# Mutational analysis of a minibinder against phosphatidylinositol 3-kinase regulatory subunit alpha-like

The target was the phosphatidylinositol 3-kinase regulatory subunit alpha-like protein.

Target sequence: MCSDPYRKGGNNKLIKIFHREGKYGFSDPLTFSSVVELINHYRHESLAQYNPKLDVKLLYPVSKHQQDQVVKEDSIEAVGKKLHEYHLQYQEKNREYDRLYEEYTRTSQEIQMKRTAIEAFNETIKIFEEQCQTQDRFSKEYIEKFRREGNDKEIQRIMENYDKLKSRISEIVDSKRHLEVDLKTQAADYREIDKKMNSIKPDLIQLRKTRDQYLMWLTQKGVRQRKLNEWLGLKNETTEE

Starting binder sequence: MDDDDDDDIERIRAAVASLEEETDVLEALYRALEQSSEPELRELARELRRSTKRLNRIFRRLVRR

Computed backbone of the complex, before any changes:
Amino acid sequence: MCSDPYRKGGNNKLIKIFHREGKYGFSDPLTFSSVVELINHYRHESLAQYNPKLDVKLLYPVSKHQQDQVVKEDSIEAVGKKLHEYHLQYQEKNREYDRLYEEYTRTSQEIQMKRTAIEAFNETIKIFEEQCQTQDRFSKEYIEKFRREGNDKEIQRIMENYDKLKSRISEIVDSKRHLEVDLKTQAADYREIDKKMNSIKPDLIQLRKTRDQYLMWLTQKGVRQRKLNEWLGLKNETTEE
Amino acid sequence: MDDDDDDDIERIRAAVASLEEETDVLEALYRALEQSSEPELRELARELRRSTKRLNRIFRRLVRR
Repeated sequence: MCSDPYRKGGNNKLIKIFHREGKYGFSDPLTFSSVVELINHYRHESLAQYNPKLDVKLLYPVSKHQQDQVVKEDSIEAVGKKLHEYHLQYQEKNREYDRLYEEYTRTSQEIQMKRTAIEAFNETIKIFEEQCQTQDRFSKEYIEKFRREGNDKEIQRIMENYDKLKSRISEIVDSKRHLEVDLKTQAADYREIDKKMNSIKPDLIQLRKTRDQYLMWLTQKGVRQRKLNEWLGLKNETTEE
Repeated sequence: MDDDDDDDIERIRAAVASLEEETDVLEALYRALEQSSEPELRELARELRRSTKRLNRIFRRLVRR
């Protein structure tokens, strides 16, 4: 009874159940007489409020009574229809997850591109500032020597270039700030996609597990793979059976 | 597709194109400084040319997808 009744080896959905003096609970005081009583109490109130799909899953596939009802009905076809239903639900949830994963990957790549551009703009700003300092030194120390060499035209180009460098620094700073704002927004989107994926993943895993339970039951009843493939929408290889 | 993401990519491309145009203009300036009889002006030209090579490496990184 001290084993983990929710999931073996799981690290996300584990809730420690304490057992002392014949009572069970998530915290003191321990008030429940059995693990089953504890789980049933929170299933109807707590889990339904947070995840209505969990209520359906807990009531439908894992009840010993429901397994007995399947056997009592003695209807392989009825169980096969449930297999088909859960498979369709799994496929739909899986498509939703795949869409999110594609968006997650695309957003990550775009974020990295923006980070690389911001780094390049920072390097460019530094280089332009260095060029401004160099040209300022030229203007203070060497301009008349250069003029005496017959370079009045080139001196004009240097002065025009200095004005351009100041303008370029301002433009690059503005462009960098725009990218930083966009990056902040996109980083928030990335986190929201991650949250949505994490919220879907438990439902996806549970749907797969539920489908596999019905598949196992049908296999144990001797249903052949050809028929199972029909309920799963899988292609059968053409063979004489 | 997000229109803001497309606008950001195009802004990056436009900035790169603008920087490449300025590099060509600067080559004529640096060449004139290199021909000076004054050693300190020739060293100034070398300093500016090194910074231009650094800019060209940045341009190549930004043009890559």

None of these binders was made or assayed, and all structures and binding effects are computed predictions.

## Step 1: E47S/I58V

Introducing E47S/I58V produced a decline in predicted binding, and the variant could not be placed reliably on the target. In the starting design, binder Glu47 hydrogen-bonded to target Thr134 and formed a salt bridge with Arg137, while binder Ile58 lay against target Ala120 and Glu123. The shorter side chains may have fallen short of these partners, although their effects could not be separated. The starting design remained the template for further mutation.

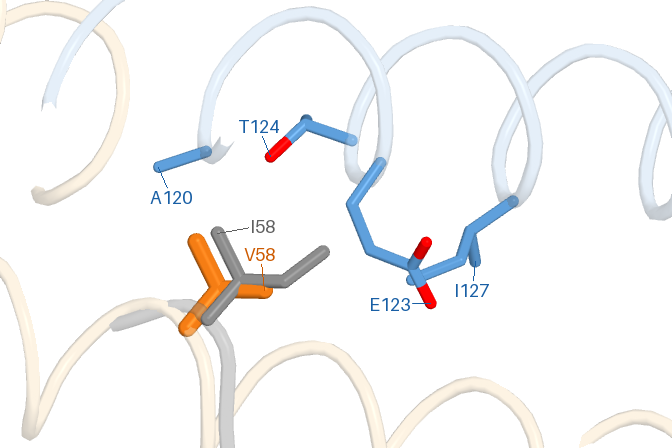
I58V near target Ala120, Glu123, Thr124 and Ile127, with the old side chain in gray, the new one in orange and target residues in blue. Throughout, dashed lines are the polar contacts of just the one model drawn; the discussion ignores those that don't recur across predictions.

## Step 2: S36Y/R54W

With S36Y/R54W, the binder was predicted to rank far below the template. Ser36, in the binder's loop, had hydrogen-bonded to target Glu149. Arg54, in its second helix, had rested on target Ile127 and paired with Glu130. No dependable complex emerged for the variant. Tryptophan cannot form that salt bridge, and either aromatic ring may have been hard to accommodate.

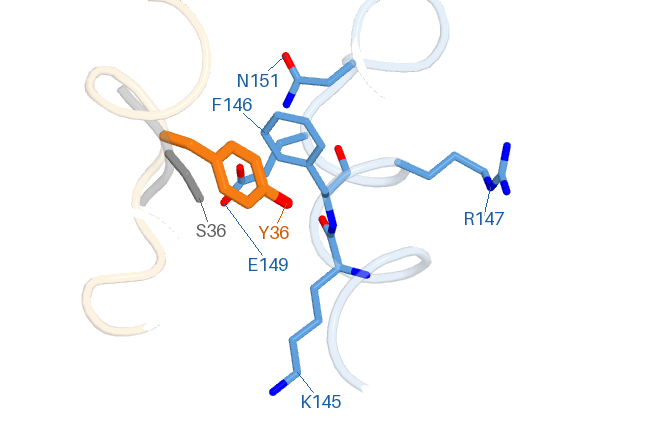
S36Y, with the variant overlaid on the earlier design's pose, near target Lys145, Phe146, Glu149 and Asn151.

## Step 3: A32R

In the A32R variant, modelled binding was far stronger than in the template. Ala32, late in the binder's first helix, had touched target Glu154, whereas arginine lay against target Arg157 despite their shared charge. Binder Leu29 also gained contact with Arg157, and binder Glu40 with target Phe146. The longer side chain plausibly covered more surface, with nearby Glu154 offsetting the repulsion. This variant became the template.

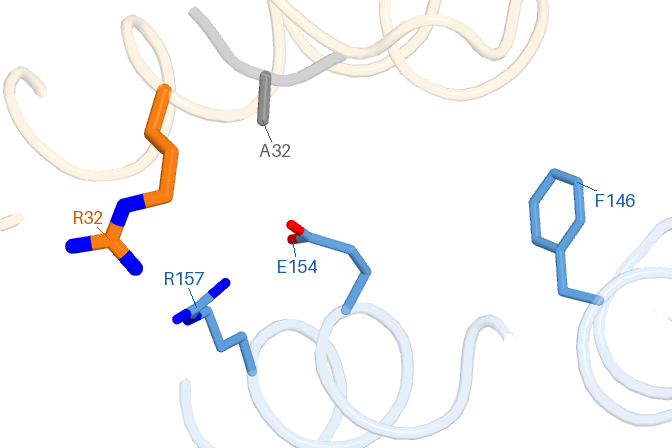
A32R with target Phe146, Glu154 and Arg157.

## Step 4: L44F/T52K

L44F/T52K greatly weakened predicted affinity for the target. In the binder's second helix, Phe44 kept leucine's contacts with target Thr134 and Phe138 but exchanged Ile158 for Gln135. Binder Thr52 had hydrogen-bonded to target Gln131, whereas lysine found no stable partner. Binder Tyr30 lost its hydrogen bond to Gln131 as well. Disruption around this glutamine may have contributed, but neither mutation was examined alone, and both were dropped.

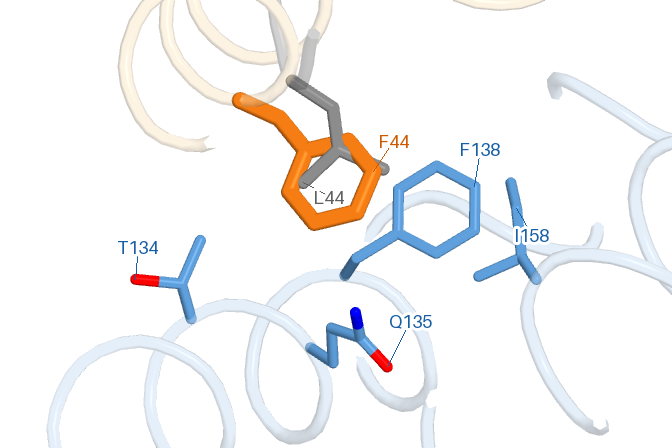
L44F with target Thr134, Gln135, Phe138 and Ile158.

## Step 5: S51I/L55W

Introducing S51I/L55W lowered computed binding. Binder Ile51 touched target Gln131 but lacked the hydroxyl through which serine had hydrogen-bonded to it. Binder Trp55 retained leucine's contacts with target Thr124, Ile127 and Phe128 and also reached Ile169. The binder shifted, gaining and losing contacts along its first helix, which suggested that the larger ring fitted only after rearrangement. The template was retained.

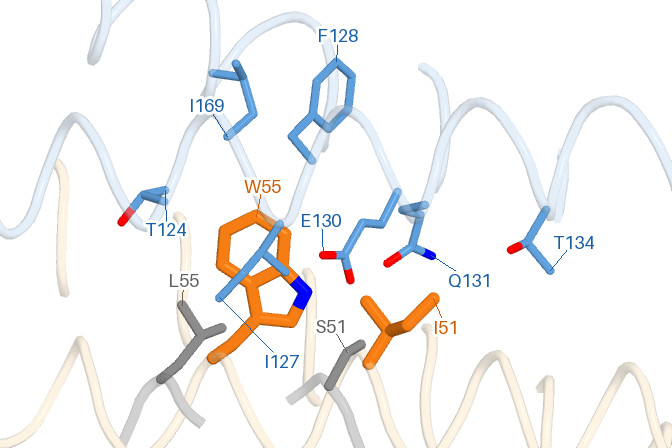
S51I/L55W with target Thr124, Ile127, Phe128, Gln131 and Ile169.

## Step 6: E47S/I58V

With E47S/I58V, now added alongside Arg32, the binder was expected to rank far below the template. As in step 1, the mutations shortened the side chains facing target Thr134 and Arg137 (binder Glu47) and target Ala120 and Glu123 (binder Ile58), and no reliable binding mode was found. Arg32 evidently did not compensate, and the pair was again discarded.

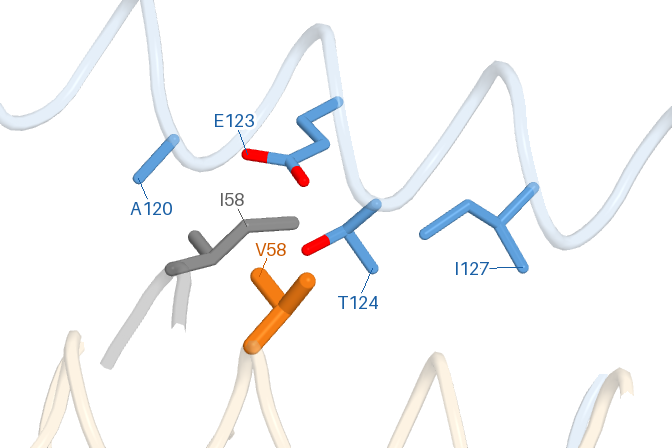
I58V with target Ala120, Glu123, Thr124 and Ile127.

## Step 7: D5N/L55E

In the D5N/L55E variant, predicted binding was far weaker than in the template, and the binder's position was uncertain. Binder Asp5 had sat against the similarly charged target Glu110, while binder Leu55 had covered target Thr124, Ile127 and Phe128. Burying a carboxylate on that largely nonpolar patch was the likelier cause, although a contribution from D5N could not be excluded.

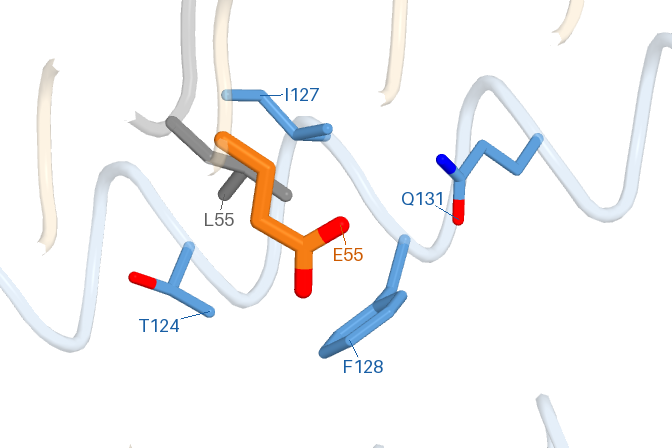
L55E with target Thr124, Ile127, Phe128 and Gln131.

## Step 8: L41F

L41F sharply reduced computed affinity for the target. Leu41, early in the binder's second helix, had fitted against target Phe138, Phe146 and Glu154. Phenylalanine kept only the aromatic partners. In addition, binder Tyr30 lost its hydrogen bond to target Asn161, and binder Leu48 lost contact with target Gln135. The ring was probably too bulky for this site and disturbed neighbouring interactions. Leu41 was kept.

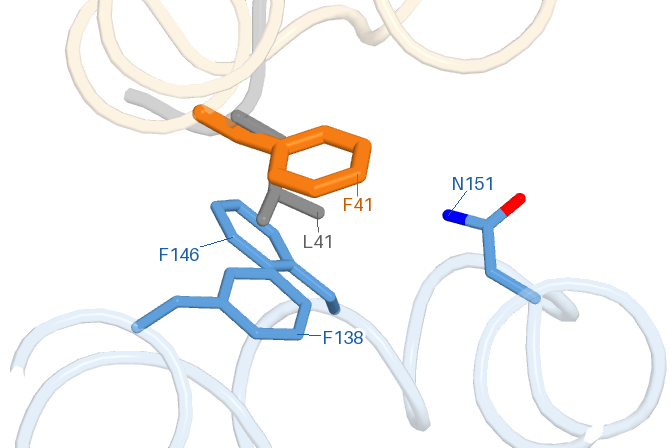
L41F, with the old binder overlaid on the new pose, near target Phe138, Phe146 and Asn151.

## Step 9: D3S/E22F

Introducing D3S/E22F improved predicted binding. Glu22, in the binder's first helix, had lain against target Lys164 and Arg168. Phenylalanine preserved those contacts and extended to target Phe128 and Leu165, a hydrophobic surface suited to an aromatic ring. Binder Asp5 also gained a salt bridge to target Lys114 and a hydrogen bond to Gln186. Binder position 3 had no persistent contact before or after, so E22F was the likelier contributor, though it was not isolated. Both mutations entered the template.

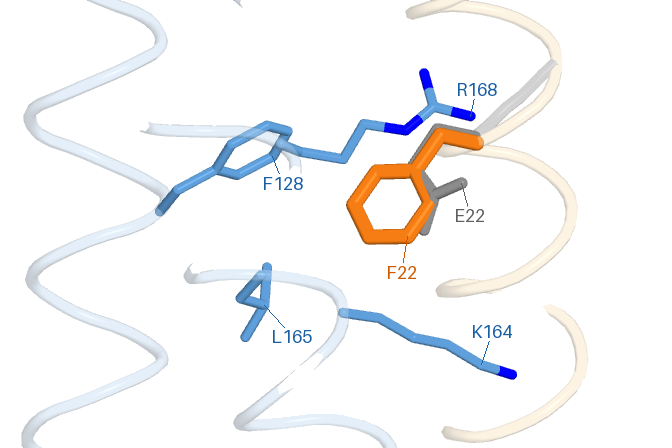
E22F with target Phe128, Lys164, Leu165 and Arg168.

## Step 10: I9R

With I9R, the binder was predicted to rank alongside the template. Binder Arg9 leaned on target Met113 as isoleucine had, and binder Ile12 gained contact with the same methionine. The aliphatic part of arginine apparently served as an adequate substitute. The mutation was not carried forward.

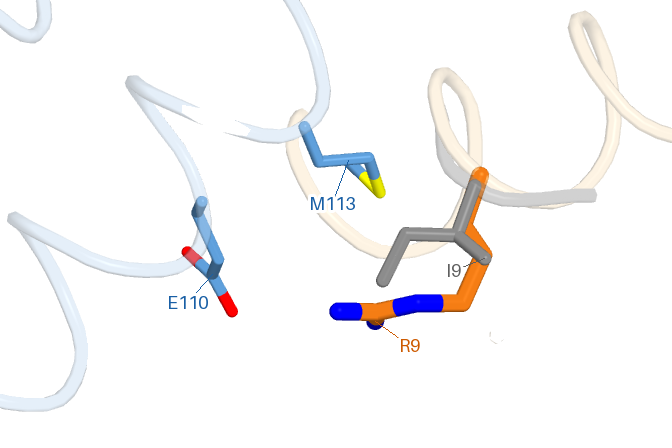
I9R with target Glu110 and Met113.

## Step 11: D5T/I58R

In the D5T/I58R variant, modelled binding was much weaker than in the template, with no trustworthy arrangement of the complex. Threonine removed the charge through which binder Asp5 had paired with target Lys114. Arginine put a long, charged side chain where binder Ile58 had met target Ala120 and Glu123, and may have fitted poorly despite the nearby acid. Either mutation could have been responsible.

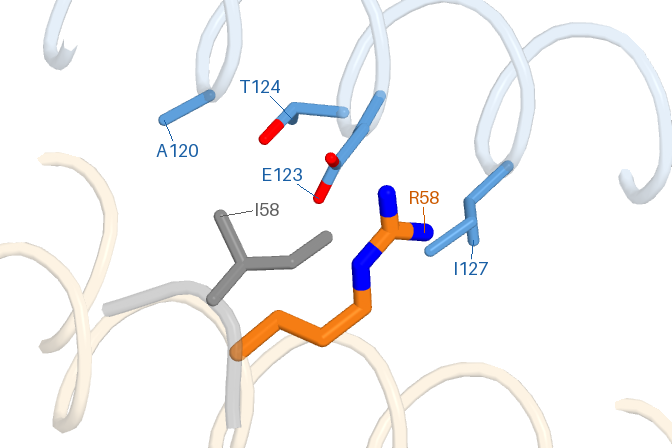
I58R, with the variant overlaid on the earlier design's pose, near target Ala120, Glu123, Thr124 and Ile127.

## Step 12: E38S

E38S left predicted affinity essentially unchanged. Glu38, in the binder's loop, had formed a salt bridge with target Lys145, touched Phe146 and hydrogen-bonded to Asn151, but it also lay near the negative charge of Glu149. Serine replaced these interactions with a hydrogen bond to Glu149. Relief of repulsion may have balanced the lost contacts. The template kept Glu38.

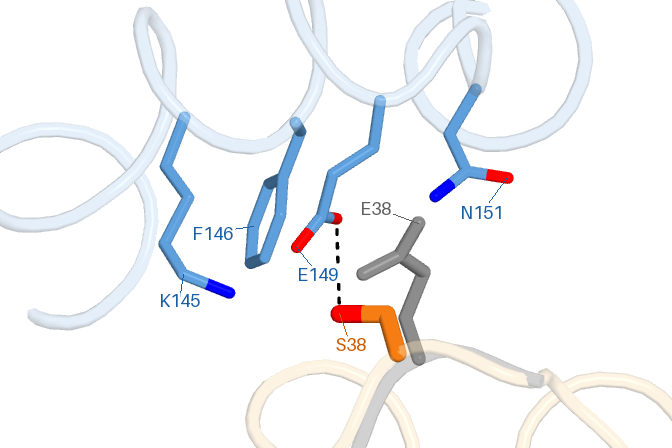
E38S with target Lys145, Phe146, Glu149 and Asn151.

## Step 13: L19R/L55M

Introducing L19R/L55M caused a large decline in computed binding and left the binder without a well-defined position. Binder Leu19 had nestled among target Phe121, Thr124, Phe128 and Ile172, and binder Leu55 had met the same patch from the second helix. Methionine is a fairly conservative replacement, so the charge introduced at position 19 was the more probable cause. Neither mutation was retained.

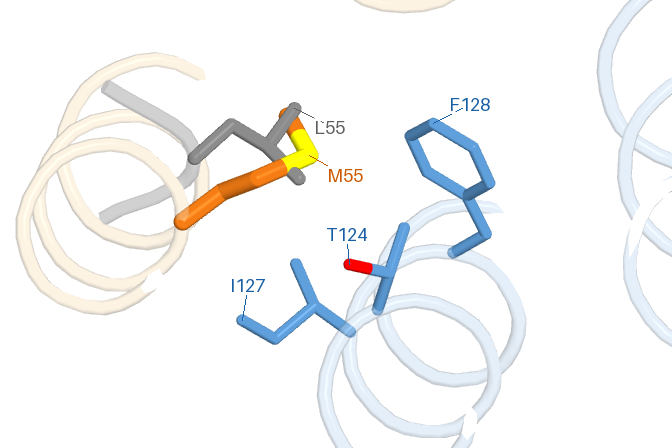
L55M with target Thr124, Ile127 and Phe128.

## Step 14: E21D/R65L

With E21D/R65L, the binder was expected to rank about level with the template. Neither acid at binder position 21 engaged the target consistently, nor did the binder's C-terminal Arg65. Leu65 reached target Met113, Thr116 and Ala117, while binder Leu62 exchanged target Thr116 for Phe121. The contacts did not explain why the added packing brought no clear gain. The template was unchanged.

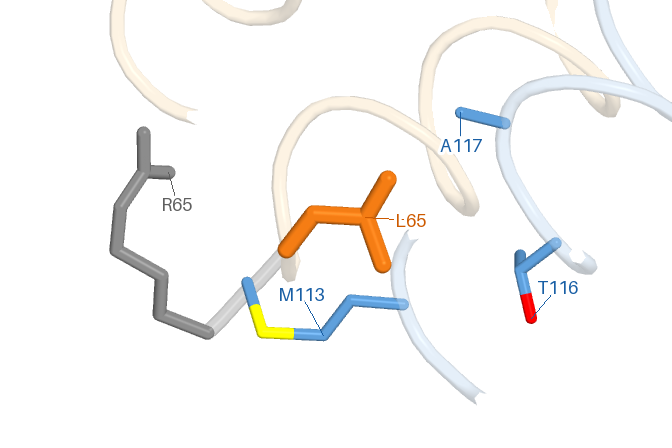
R65L, with the old binder overlaid on the new pose, near target Met113, Thr116 and Ala117.

## Step 15: R11A

In the R11A variant, predicted binding was about as strong as in the template. Binder Arg11 had rested against target His178. Alanine lost that contact, but binder Asp8 gained a hydrogen bond to the histidine. The arginine therefore appeared dispensable, although the mutation was not adopted.

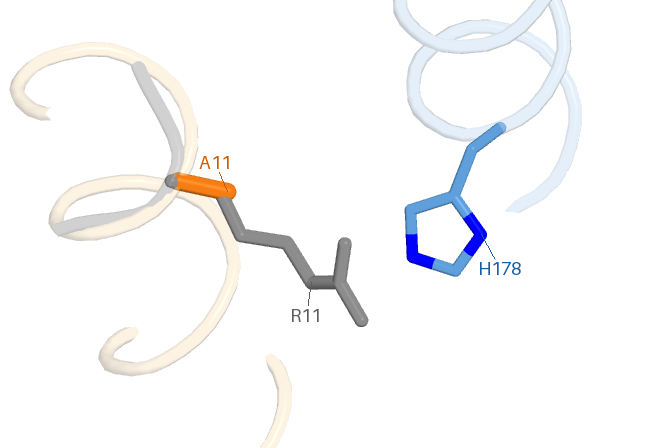
R11A with target His178.

## Step 16: F22Q/I58V

F22Q/I58V greatly weakened modelled affinity for the target. Binder Gln22 stayed against target Arg168 and hydrogen-bonded to Glu171, but lost the ring's contacts with Phe128, Lys164 and Leu165. Binder Val58 still touched target Ala120 and Glu123. The lost aromatic packing offered the most direct explanation, but I58V had also been present in steps 1 and 6 and may have contributed. Both mutations were discarded.

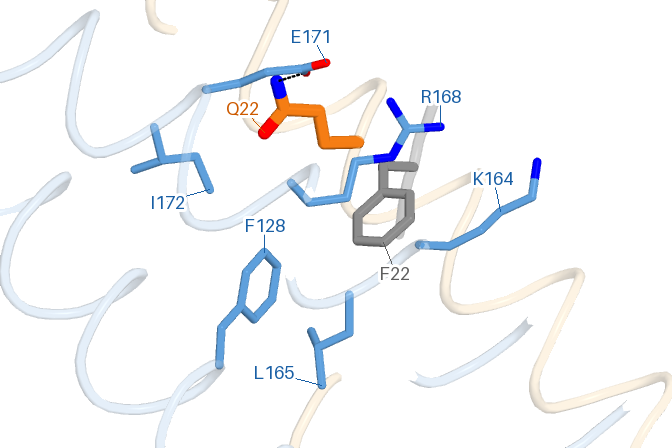
F22Q with target Phe128, Lys164, Leu165, Arg168 and Glu171.

## Final design and target preferences

The best design was the template from step 9, which carried D3S/E22F/A32R and was predicted to bind far better than the starting design.

Final binder sequence: MDSDDDDDIERIRAAVASLEEFTDVLEALYRRLEQSSEPELRELARELRRSTKRLNRIFRRLVRR

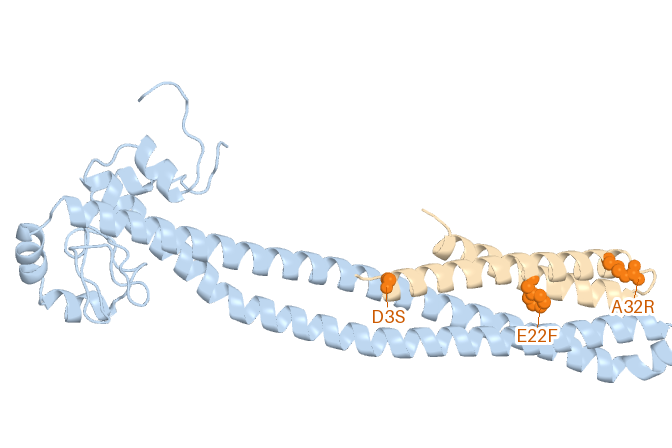
The final complex, with the target in pale blue, the binder in pale orange and the side chains changed by D3S/E22F/A32R as orange spheres.

The predictions favored hydrophobic side chains on the target patch around Phe121, Ile127, Phe128 and Leu165, supplied by binder Leu19, Phe22 and Leu55. Near target Phe138, they favored leucine at binder positions 41 and 44, and isoleucine remained the choice at position 58, opposite target Ala120.

Elsewhere, the preferred design relied on polar groups. The hydroxyl-bearing binder residues Tyr30, Ser51 and Thr52 hydrogen-bonded to target Gln131, while binder Asp5, Glu47 and Arg54 paired with target Lys114, Arg137 and Glu130, respectively. Binder Arg32, the source of the only predicted gain traced to a single mutation, formed a salt bridge with target Glu154 in the final model. Binder positions 9, 11, 21, 38 and 65 tolerated the replacements tried.

The predictions disfavored phenylalanine at binder position 41. On the less certain evidence of paired mutations, they also argued against charge at positions 19, 55 and 58, aromatic bulk at 36, 44, 54 and 55, shorter side chains at 47 and 58, and loss of the ring at 22 or of the hydroxyls facing target Gln131.